# Tuning an antibody against a helical patch on a DUF3387 protein

The surface covered by this antibody Fv was a largely helical patch on a DUF3387 domain-containing protein, with acidic side chains at one side, hydrophobic ones across the middle and a basic loop beyond. All structures and binding outcomes here were computed, and none was measured in an assay.

Target sequence, possibly a single domain of the protein: MDKWVERNKERYGVQIIELKKIIEKQVIDSGSSDEFASDMYVALISGRKITPKMEAAIDRIIKAYSPDEILKREEWVNKVVPKLLMVENLIDDTSWTEDYRVNTKRFISSLVKQARSRKTLSKKQMDAVTKVYLRTKKNIEKNKKNA

Starting antibody: VH: EVQLVQSGPELKKPGASVKVSCKASGYTFTNFWLNWVRQAPGQGLEWMGWIFPGDSDTTYADDFKGRFVFSLDTSVSTAYLQISSLKAEDTAVYYCERGITKPNWGQGTLVTVSS VL: DIQVTQSPSSLSASVGDRVTITCITSTDNKWLLNWYQQKPGKVPKLLISGATRLQPGVPSRFSGSGSGTDFTLTISSLQPEDVATYYCLQLLGDPSTFGQGTKVEIK

Predicted starting complex, target first:
């Protein structure tokens, strides 16, 4: 057991340090830590055998929580959320039925919540937003001509 | 939500074999250690060992090396505990649990070995 | 393997009493120790992770303290529903090791 703990320190010292930093920052920022990262950290310091698949998983965690990747996700959120909110507000200007407006706004609002919490939207979700935007604009232009 | 659902109780005679299943859901099966714990009637909890579904690597506590075998079917997110050459002292509740730092527990499987 | 010595093996206390249970590990275990509560016929329930972190839904009368080799679970005011057997589990060693358990009863 002790020889495996020392081997892990020798071979994975950088990963041990980086995972600890990630876990500590998560606790400071949100009051909890990512369970996967915590389990990998404990496996390393407890002397568990680390296979190539485990090494790859650890490296993916470290990369996903790097400052550059965090910044990229925040930049994406800062770009996308204002666009979603703009589309949501435009729905109020349509001549659609009240039920259709309410349901469409609920859909967009759910995507705002997802974007803020998960820092991602699927391609299908983004395509759906684009369709809503185009339909909304078309209806609003039509209303201007009829006003 | 993480759920571990174990197979039903087993009644076996000495010398037989048993295979307990633990079906996992609500998480990425290959990312978390899966542990086995034994509790004989009226006794404490005993750590049996673990299996890592990502690569099937295993570790057994000393008292469980030999007749106890952990295995997986990752296509159905299921882990197995097989006990061969059953003895009366193998009578216990067997738990699976997922994770290291904040484990989630299965409901337990009673295995009774009786003549 | 890391040895864990849990004490006492049993205790009897009155409702409202402060109860302490200790686990001592054979080597510096850092914060890598969990506490579990098991009521008769039930699956063990995680109370405290990482020596001190109270789990969601666990009453605040439960607390954990310690690091290194000496770990303590405290029930600040024992209640009737706290009758159970309590276990610690050390997580640093491979394999992990449970304490022997502490049966808590009401006088």
């Amino acid at each position: 057991m002790d020889k495996w703990v020392e081997r892990n320190k020798e071979r994975y010292g950088v990963q041990i340090i980086e995972l600890k930093k990630i876990i500590e920052k998560q606790v400071i920022d949100s009051g909890s830590s990512d369970e996967f990262a915590s389990d990998m950290y404990v496996a390393l310091i407890s002397g568990r055998k680390i296979t190539p698949k485990m090494e790859a998983a650890i490296d993916r965690i470290i990369k996903a929580y790097s400052p550059d990747e965090i910044l990229k996700r925040e930049e994406w959120v800062n770009k996308v959320v204002p666009k979603l909110l703009m589309v949501e507000n435009l729905i109020d200007d349509t001549s659609w039925t009240e039920d259709y407006r309410v349901n469409t706004k609920r859909f967009i609002s759910s995507l705002v919540k997802q974007a803020r919490s998960r820092k991602t939207l699927s391609k299908k979700q983004m395509d759906a937003v684009t369709k809503v935007y185009l339909r909304t604009k078309k209806n609003i232009e039509k209303n201007k001509k009829n006003a | 939500e993480v759920q571990l659902v174990q197979s039903g109780p087993e009644l076996k005679k000495p010398g037989a074999s048993v295979k307990v299943s633990c079906k996992a859901s609500g998480y990425t099966f290959t990312n978390f250690w899966l542990n086995w714990v034994r509790q004989a009637p009226g006794q404490g909890l005993e750590w049996m060992g673990w299996i890592f579904p990502g690569d099937s690597d295993t570790t057994y506590a000393d008292d469980f090396k030999g007749r106890f075998v952990f295995s997986l079917d990752t296509s159905v997110s299921t882990a197995y505990l097989q006990i061969s050459s059953l003895k009366a002292e193998d009578t216990a509740v067997y738990y699976c649990e997922r994770g290291i730092t904040k484990p989630n527990w299965g409901q337990g499987t009673l295995v009774t070995v009786s003549s | 393997d890391i040895q864990v010595t849990q004490s006492p093996s049993s205790l009897s206390a009155s409702v409202g009493d402060r109860v302490t249970i200790t686990c001592i590990t054979s080597t510096d275990n850092k914060w890598l120790l969990n506490w579990y509560q098991q009521k008769p016929g039930k699956v063990p329930k995680l109370l405290i992770s990482g020596a001190t972190r109270l789990q969601p839904g666990v009453p605040s009368r439960f607390s954990g303290s310690g690091s290194g080799t000496d770990f303590t679970l405290t029930i600040s005011s024992l209640q009737p529903e706290d009758v159970a057997t309590y276990y610690c589990l050390q997580l640093l060693g491979d394999p992990s090791t449970f304490g022997q358990g502490t049966k808590v009863e009401i006088k």

Residues are numbered sequentially along each chain, and antibody residues are marked heavy or light. Each mutant was built from and compared with the parent sequence, meaning the best design up to that point.

## The flanks of the central helix

The first mutant combined heavy F32W, light R53K and light L92F. Heavy F32 had rested against target E35 and F36, light R53 had grazed target G31, and light L92 had lain against target I45 and S46. Scored against the parent sequence, its predicted binding was worse. The complex could not be modelled reliably, so no substitution could be singled out, and all were dropped.

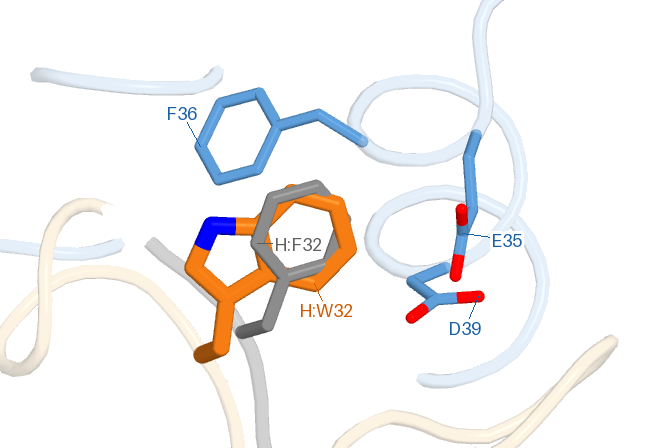
Heavy F32W near target E35, F36 and D39, with the old side chain in gray, the new one in orange and target residues in blue. These views use one predicted model apiece and draw its polar contacts as dashes; the text goes by what most predictions agree on, which may be fewer bonds.

Light L92F, at the contact with target I45 and S46, was next paired with heavy K102R, where the lysine had only just reached target E35. The thing to know about this pair is that it strengthened the predicted interaction. Heavy R102 settled against target E35, while light F92 made only faint contact with target I45 and S46. Arginine's broad, positive tip may have suited the acidic neighbor, though the pair was not separated. Both substitutions entered the parent sequence.

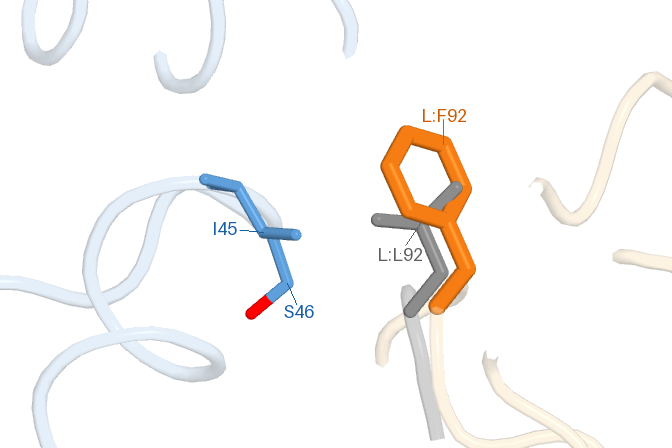
Light L92F beside target I45 and S46.

Heavy F32L replaced the ring beside target E35 and F36 with a branched aliphatic side chain. Basically, it moved predicted binding nowhere. Leucine touched target F36 and D39, while heavy I100 lost contact with target V42. An aromatic ring seemed dispensable if some hydrophobic bulk remained, but the parent sequence kept phenylalanine.

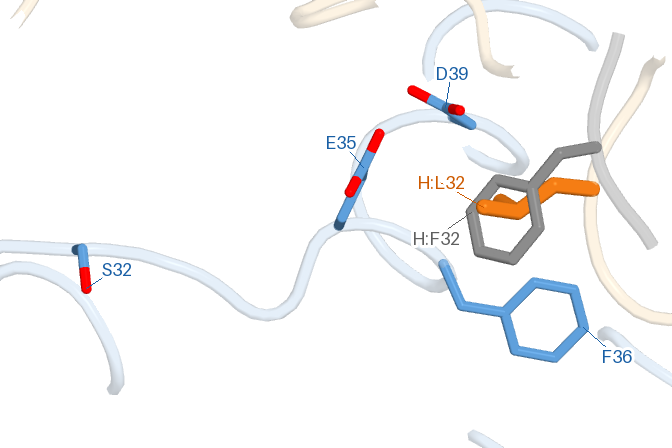
Heavy F32L among target S32, E35, F36 and D39.

Heavy W50Y, heavy R98H and light F92G came together. Heavy W50 had leaned on target R48, heavy R98 had formed a salt bridge with target E35, and light F92 had brushed target I45 and S46. Incorporating them sharply reduced predicted affinity, and no trustworthy pose emerged. Histidine is shorter than arginine and mostly neutral, so a broken salt bridge was one plausible cause, alongside the smaller side chains at the other positions. None was kept.

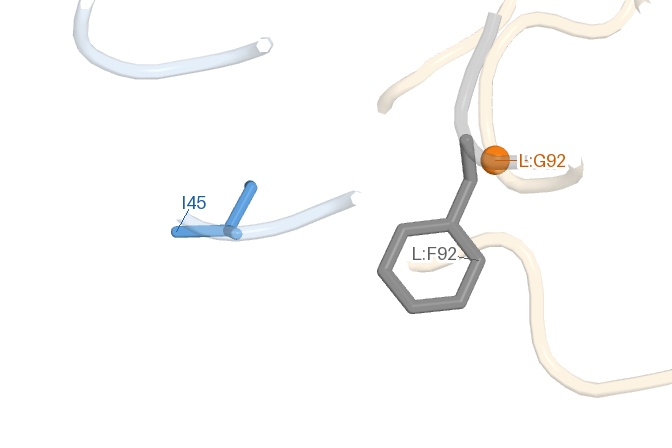
Light F92G near target I45, with the mutant laid onto the parent's pose.

## CDR-H2 and the light-chain loops

Heavy F52W enlarged a CDR-H2 ring that had been touching target M54. The short version: likely better binding. Tryptophan retained that contact and also reached target M40, K53 and A57, suggesting that its larger face covered this methionine-rich surface more fully. Because it was made alone, the substitution could take the credit, and it joined the parent sequence.

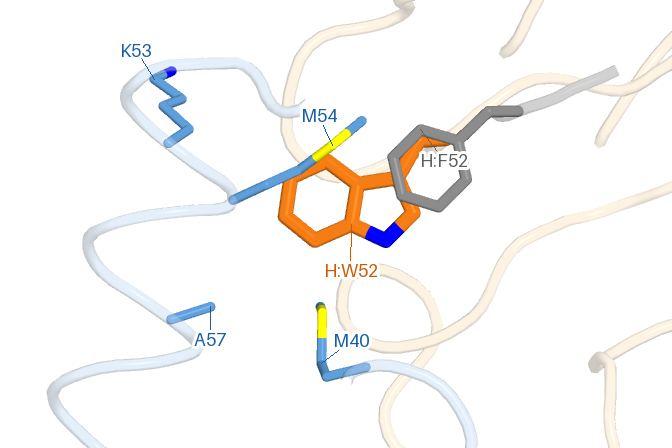
Heavy F52W with target M40, K53, M54 and A57.

Another mutant carried heavy R98W, light L32S and light S96V. Heavy R98 had paired with target E35, light L32 had sat against target V42 and I45, and light S96 had skimmed target R48. The modelled interface was plausibly far less stable afterward, with no dependable placement of the antibody. Giving up both a charge pair and a hydrophobic contact could explain this, although their shares were unknown. The parent sequence stood.

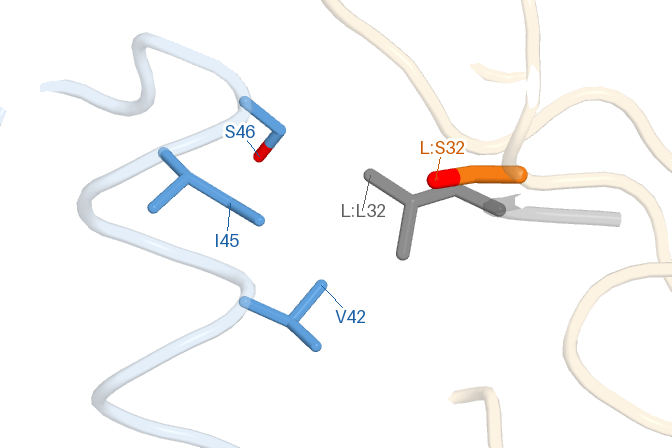
Light L32S near target V42, I45 and S46, with the mutant laid onto the parent's pose.

Light K30E, L91I and F92H were then made together. Light K30 had grazed target I45, light L91 had brushed target V42 and S46, and light F92 by now rested on target V5 and S46. Compared with the parent sequence, this mutant was predicted to bind better. Light E30 lay against target Y41 and hydrogen-bonded to it, light H92 met target I45, and light I91 stayed just within reach of target V42.

Neighboring contacts changed too. Light W31 gained target K20, and light L32 gained target Y41. Heavy D55 traded a hydrogen bond to target T51 for a salt bridge with target K49, while heavy W52 lost target M40 and K53. A carboxylate is a good partner for a tyrosine hydroxyl, so a closer fit around target Y41 may have helped, but no substitution was isolated. All three were carried forward.

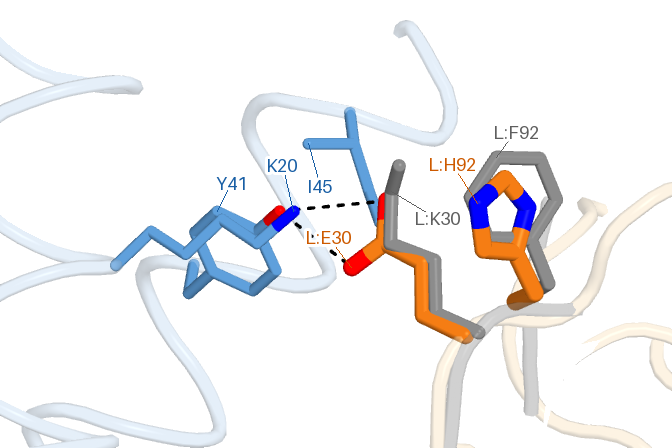
Light F92H and K30E with target K20, Y41 and I45, with the old antibody laid onto the new pose.

## The charged rim and the base of CDR-L3

Heavy D55E lengthened the acid that had paired with target K49. The point to note is that it left the predicted interaction essentially alone. Glutamate rested against target T51 without the salt bridge, which suggested that the bridge contributed little. Aspartate was retained.

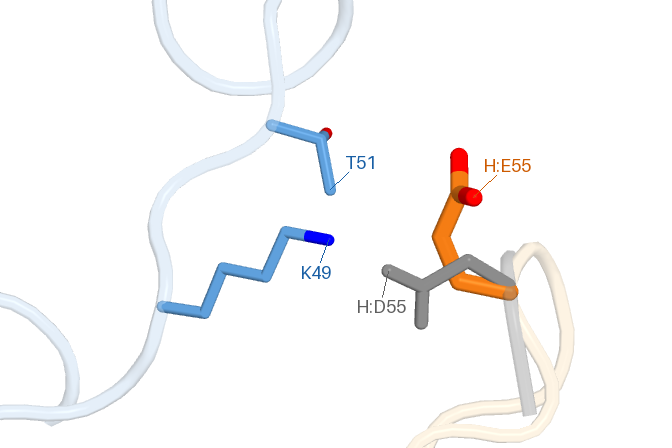
Heavy D55E near target K49 and T51.

Heavy D55G removed that same side chain and was combined with heavy R102E. Heavy R102 had lain against target E35 and hydrogen-bonded to the backbone of target S33. In essence, the pair pushed predicted binding steeply downward, leaving no credible pose. A glutamate facing target D34 and E35 could have been repelled, though the glycine might also have loosened CDR-H2. Both were discarded.

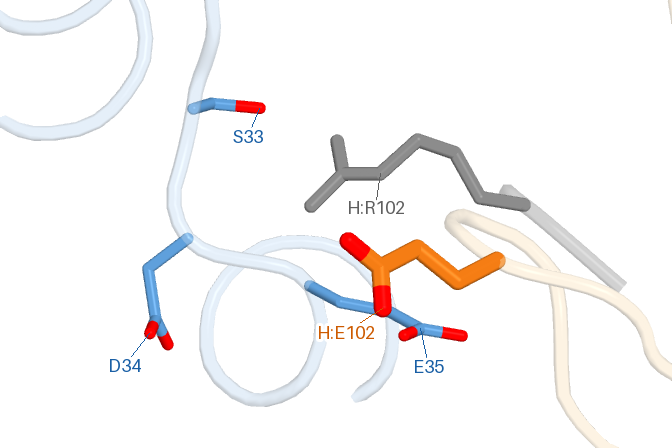
Heavy R102E near target S33, D34 and E35, with the mutant laid onto the parent's pose.

Heavy F32G, heavy R102V and light I91L followed. Both heavy residues had touched target E35, with the arginine also bonding to target S33, and light I91 had grazed target V42. Introducing these substitutions greatly lowered predicted affinity. Heavy G32 had no lasting contact, heavy V102 still met target E35 but lacked the hydrogen bond, and light L91 again only brushed target V42. The heavy-chain losses seemed the likelier cause, and the mutant was set aside.

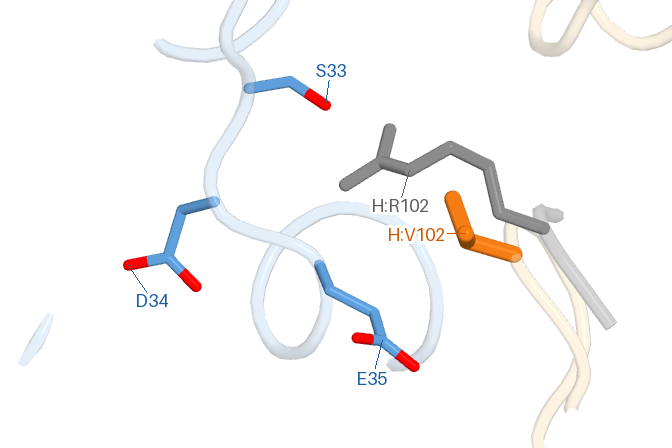
Heavy R102V beside target S33, D34 and E35.

Light I91G, made alone, removed a side chain whose only contact was that faint one with target V42. In brief: likely worse binding. Glycine made no consistent contact, and the antibody shifted. Light E30 lost target Y41 and heavy D55 lost its salt bridge, while heavy N35, W52 and G54 gained target R48, M40 and K53, respectively. Isoleucine had perhaps been supporting the shape of CDR-L3, which would explain why so slight a contact mattered. It stayed in the parent sequence.

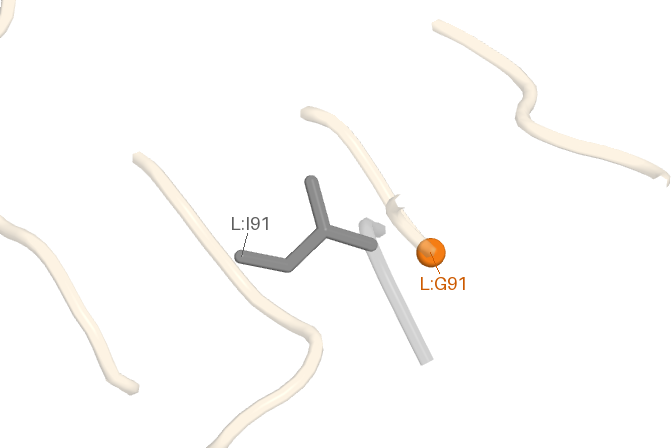
Light I91G with the old antibody laid onto the new pose and no target residue close enough to draw.

Heavy D55N removed the charge facing target K49 while preserving the side chain's size. The modelled interface was plausibly as stable as before. Asparagine only skimmed target K49 and T51, so, as with glutamate, losing the salt bridge seemed to cost little. The parent sequence was unchanged.

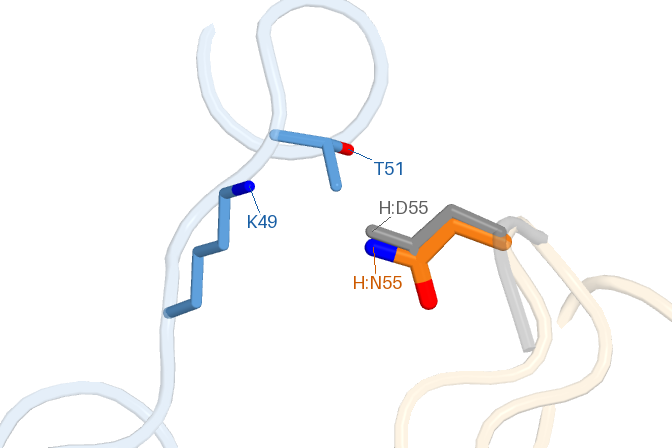
Heavy D55N near target K49 and T51.

## CDR-H3 and the outer contacts

Heavy R102T and light E30T shortened the residues that had hydrogen-bonded to target S33 and Y41, respectively. When this mutant was scored against the parent sequence, its predicted binding was judged worse. Heavy T102 hydrogen-bonded to target E35, but light T30 made no stable contact. The pose moved, separating light W31 from target K20 and Y41 and heavy D55 from target K49, although heavy F32 and W52 gained contacts. Threonine may have been too short to preserve the earlier fit at one or both sites, and neither substitution was kept.

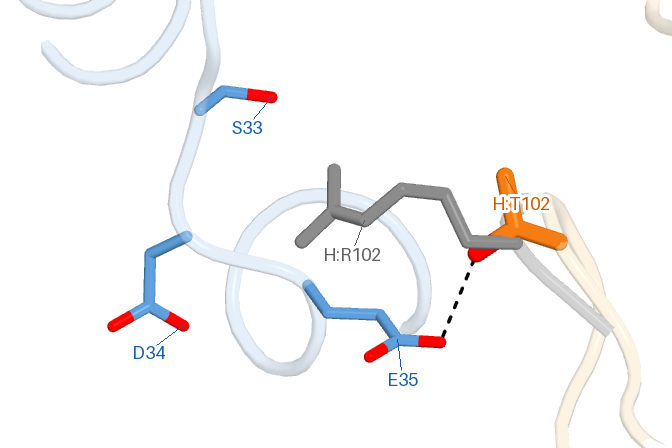
Heavy R102T beside target S33, D34 and E35.

Heavy I100Q was joined by light R53L and H92D. Heavy I100 had nestled against target D39 and V42, with a backbone hydrogen bond to the former. Light R53 had touched target S32, and light H92 had touched target I45. What matters about this set is that it greatly weakened the predicted interaction, and no reliable complex was obtained. Placing glutamine and aspartate against hydrophobic target residues may have been costly, but the light R53 change could also have contributed. All were dropped.

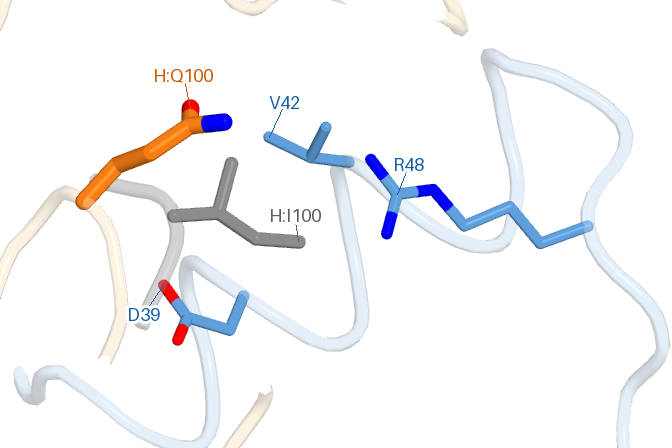
Heavy I100Q near target D39, V42 and R48, with the mutant laid onto the parent's pose.

Heavy D57A and light R53S trimmed peripheral side chains that had grazed target K49 and rested on target S32, respectively. Put simply, they nudged nothing upward: predicted binding fell. Alanine had no persistent contact and serine just reached target G31, while heavy I100 gained target R48. These small contact changes did not clearly explain the decline, and the parent sequence remained.

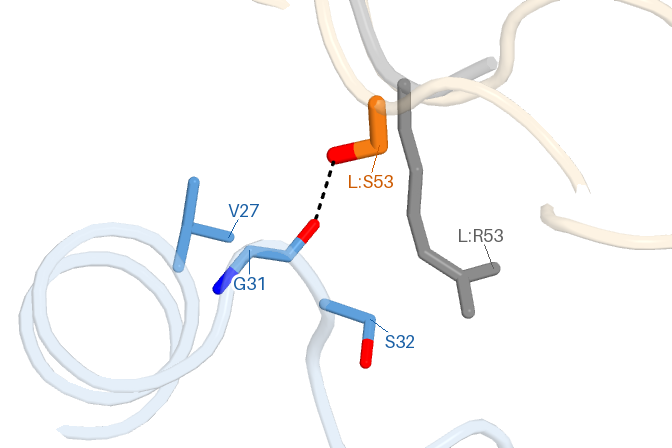
Light R53S near target V27, G31 and S32.

Heavy D55W and light L32F put aromatic rings in place of the acid paired with target K49 and the leucine against target Y41 and V42. Incorporating them markedly reduced predicted affinity. Heavy W55 lay on target T51, light F32 added target I45 to its contacts, and light R53 bonded to the backbone of target G31. However, light E30 and W31 no longer rested against target Y41. The phenylalanine may have crowded its neighbors, or the tryptophan may have been too bulky for its site. Neither was adopted.

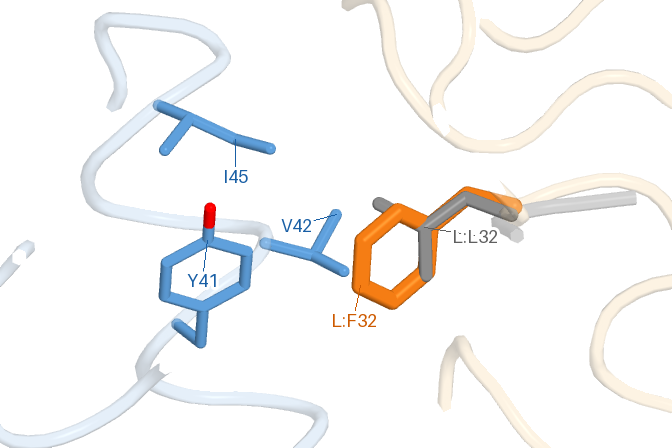
Light L32F with target Y41, V42 and I45.

## The interface as a whole

The best design carried heavy F52W and K102R with light K30E, L91I and L92H. It was predicted to bind far better than the starting antibody, although its modelled interface was only moderately certain.

Final antibody: VH: EVQLVQSGPELKKPGASVKVSCKASGYTFTNFWLNWVRQAPGQGLEWMGWIWPGDSDTTYADDFKGRFVFSLDTSVSTAYLQISSLKAEDTAVYYCERGITRPNWGQGTLVTVSS VL: DIQVTQSPSSLSASVGDRVTITCITSTDNEWLLNWYQQKPGKVPKLLISGATRLQPGVPSRFSGSGSGTDFTLTISSLQPEDVATYYCLQIHGDPSTFGQGTKVEIK

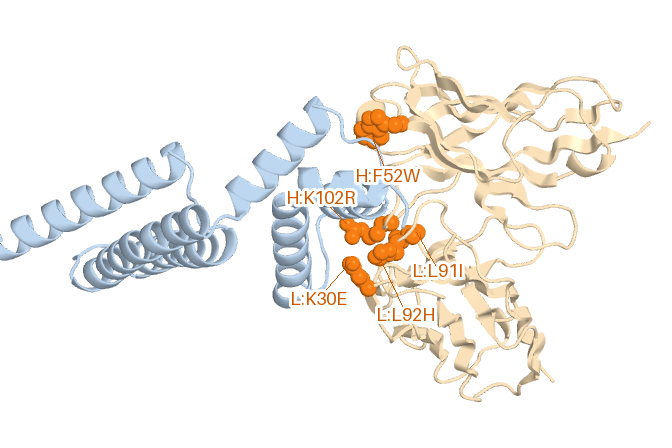
The final complex, with the target in pale blue, the antibody in pale orange and side chains that differ from the start as orange spheres.

The predictions favored arginines at heavy 98 and 102 facing target E35, with heavy I100 and T101 hydrogen-bonding to target D39. They favored large aromatics over the methionines and the adjoining loop: heavy W33 on target M40, A43, R48 and M54, heavy W50 on target R48, and heavy W52 on target M54. On the light chain, the preferred arrangement gathered E30, W31 and L32 around target Y41, with H92 against target I45. Much of this rested on grouped substitutions, and heavy W33 and T101 were never varied.

Single substitutions gave the clearest guidance. The predictions preferred tryptophan to phenylalanine at heavy 52 and isoleucine to glycine at light 91, while accepting leucine at heavy 32 and glutamate or asparagine at heavy 55. More tentatively, they disfavored removing or reversing the positive charges near target E35, placing more polar side chains against target V42 and I45, shortening light E30 or R53, and adding bulk at light 32 together with heavy 55.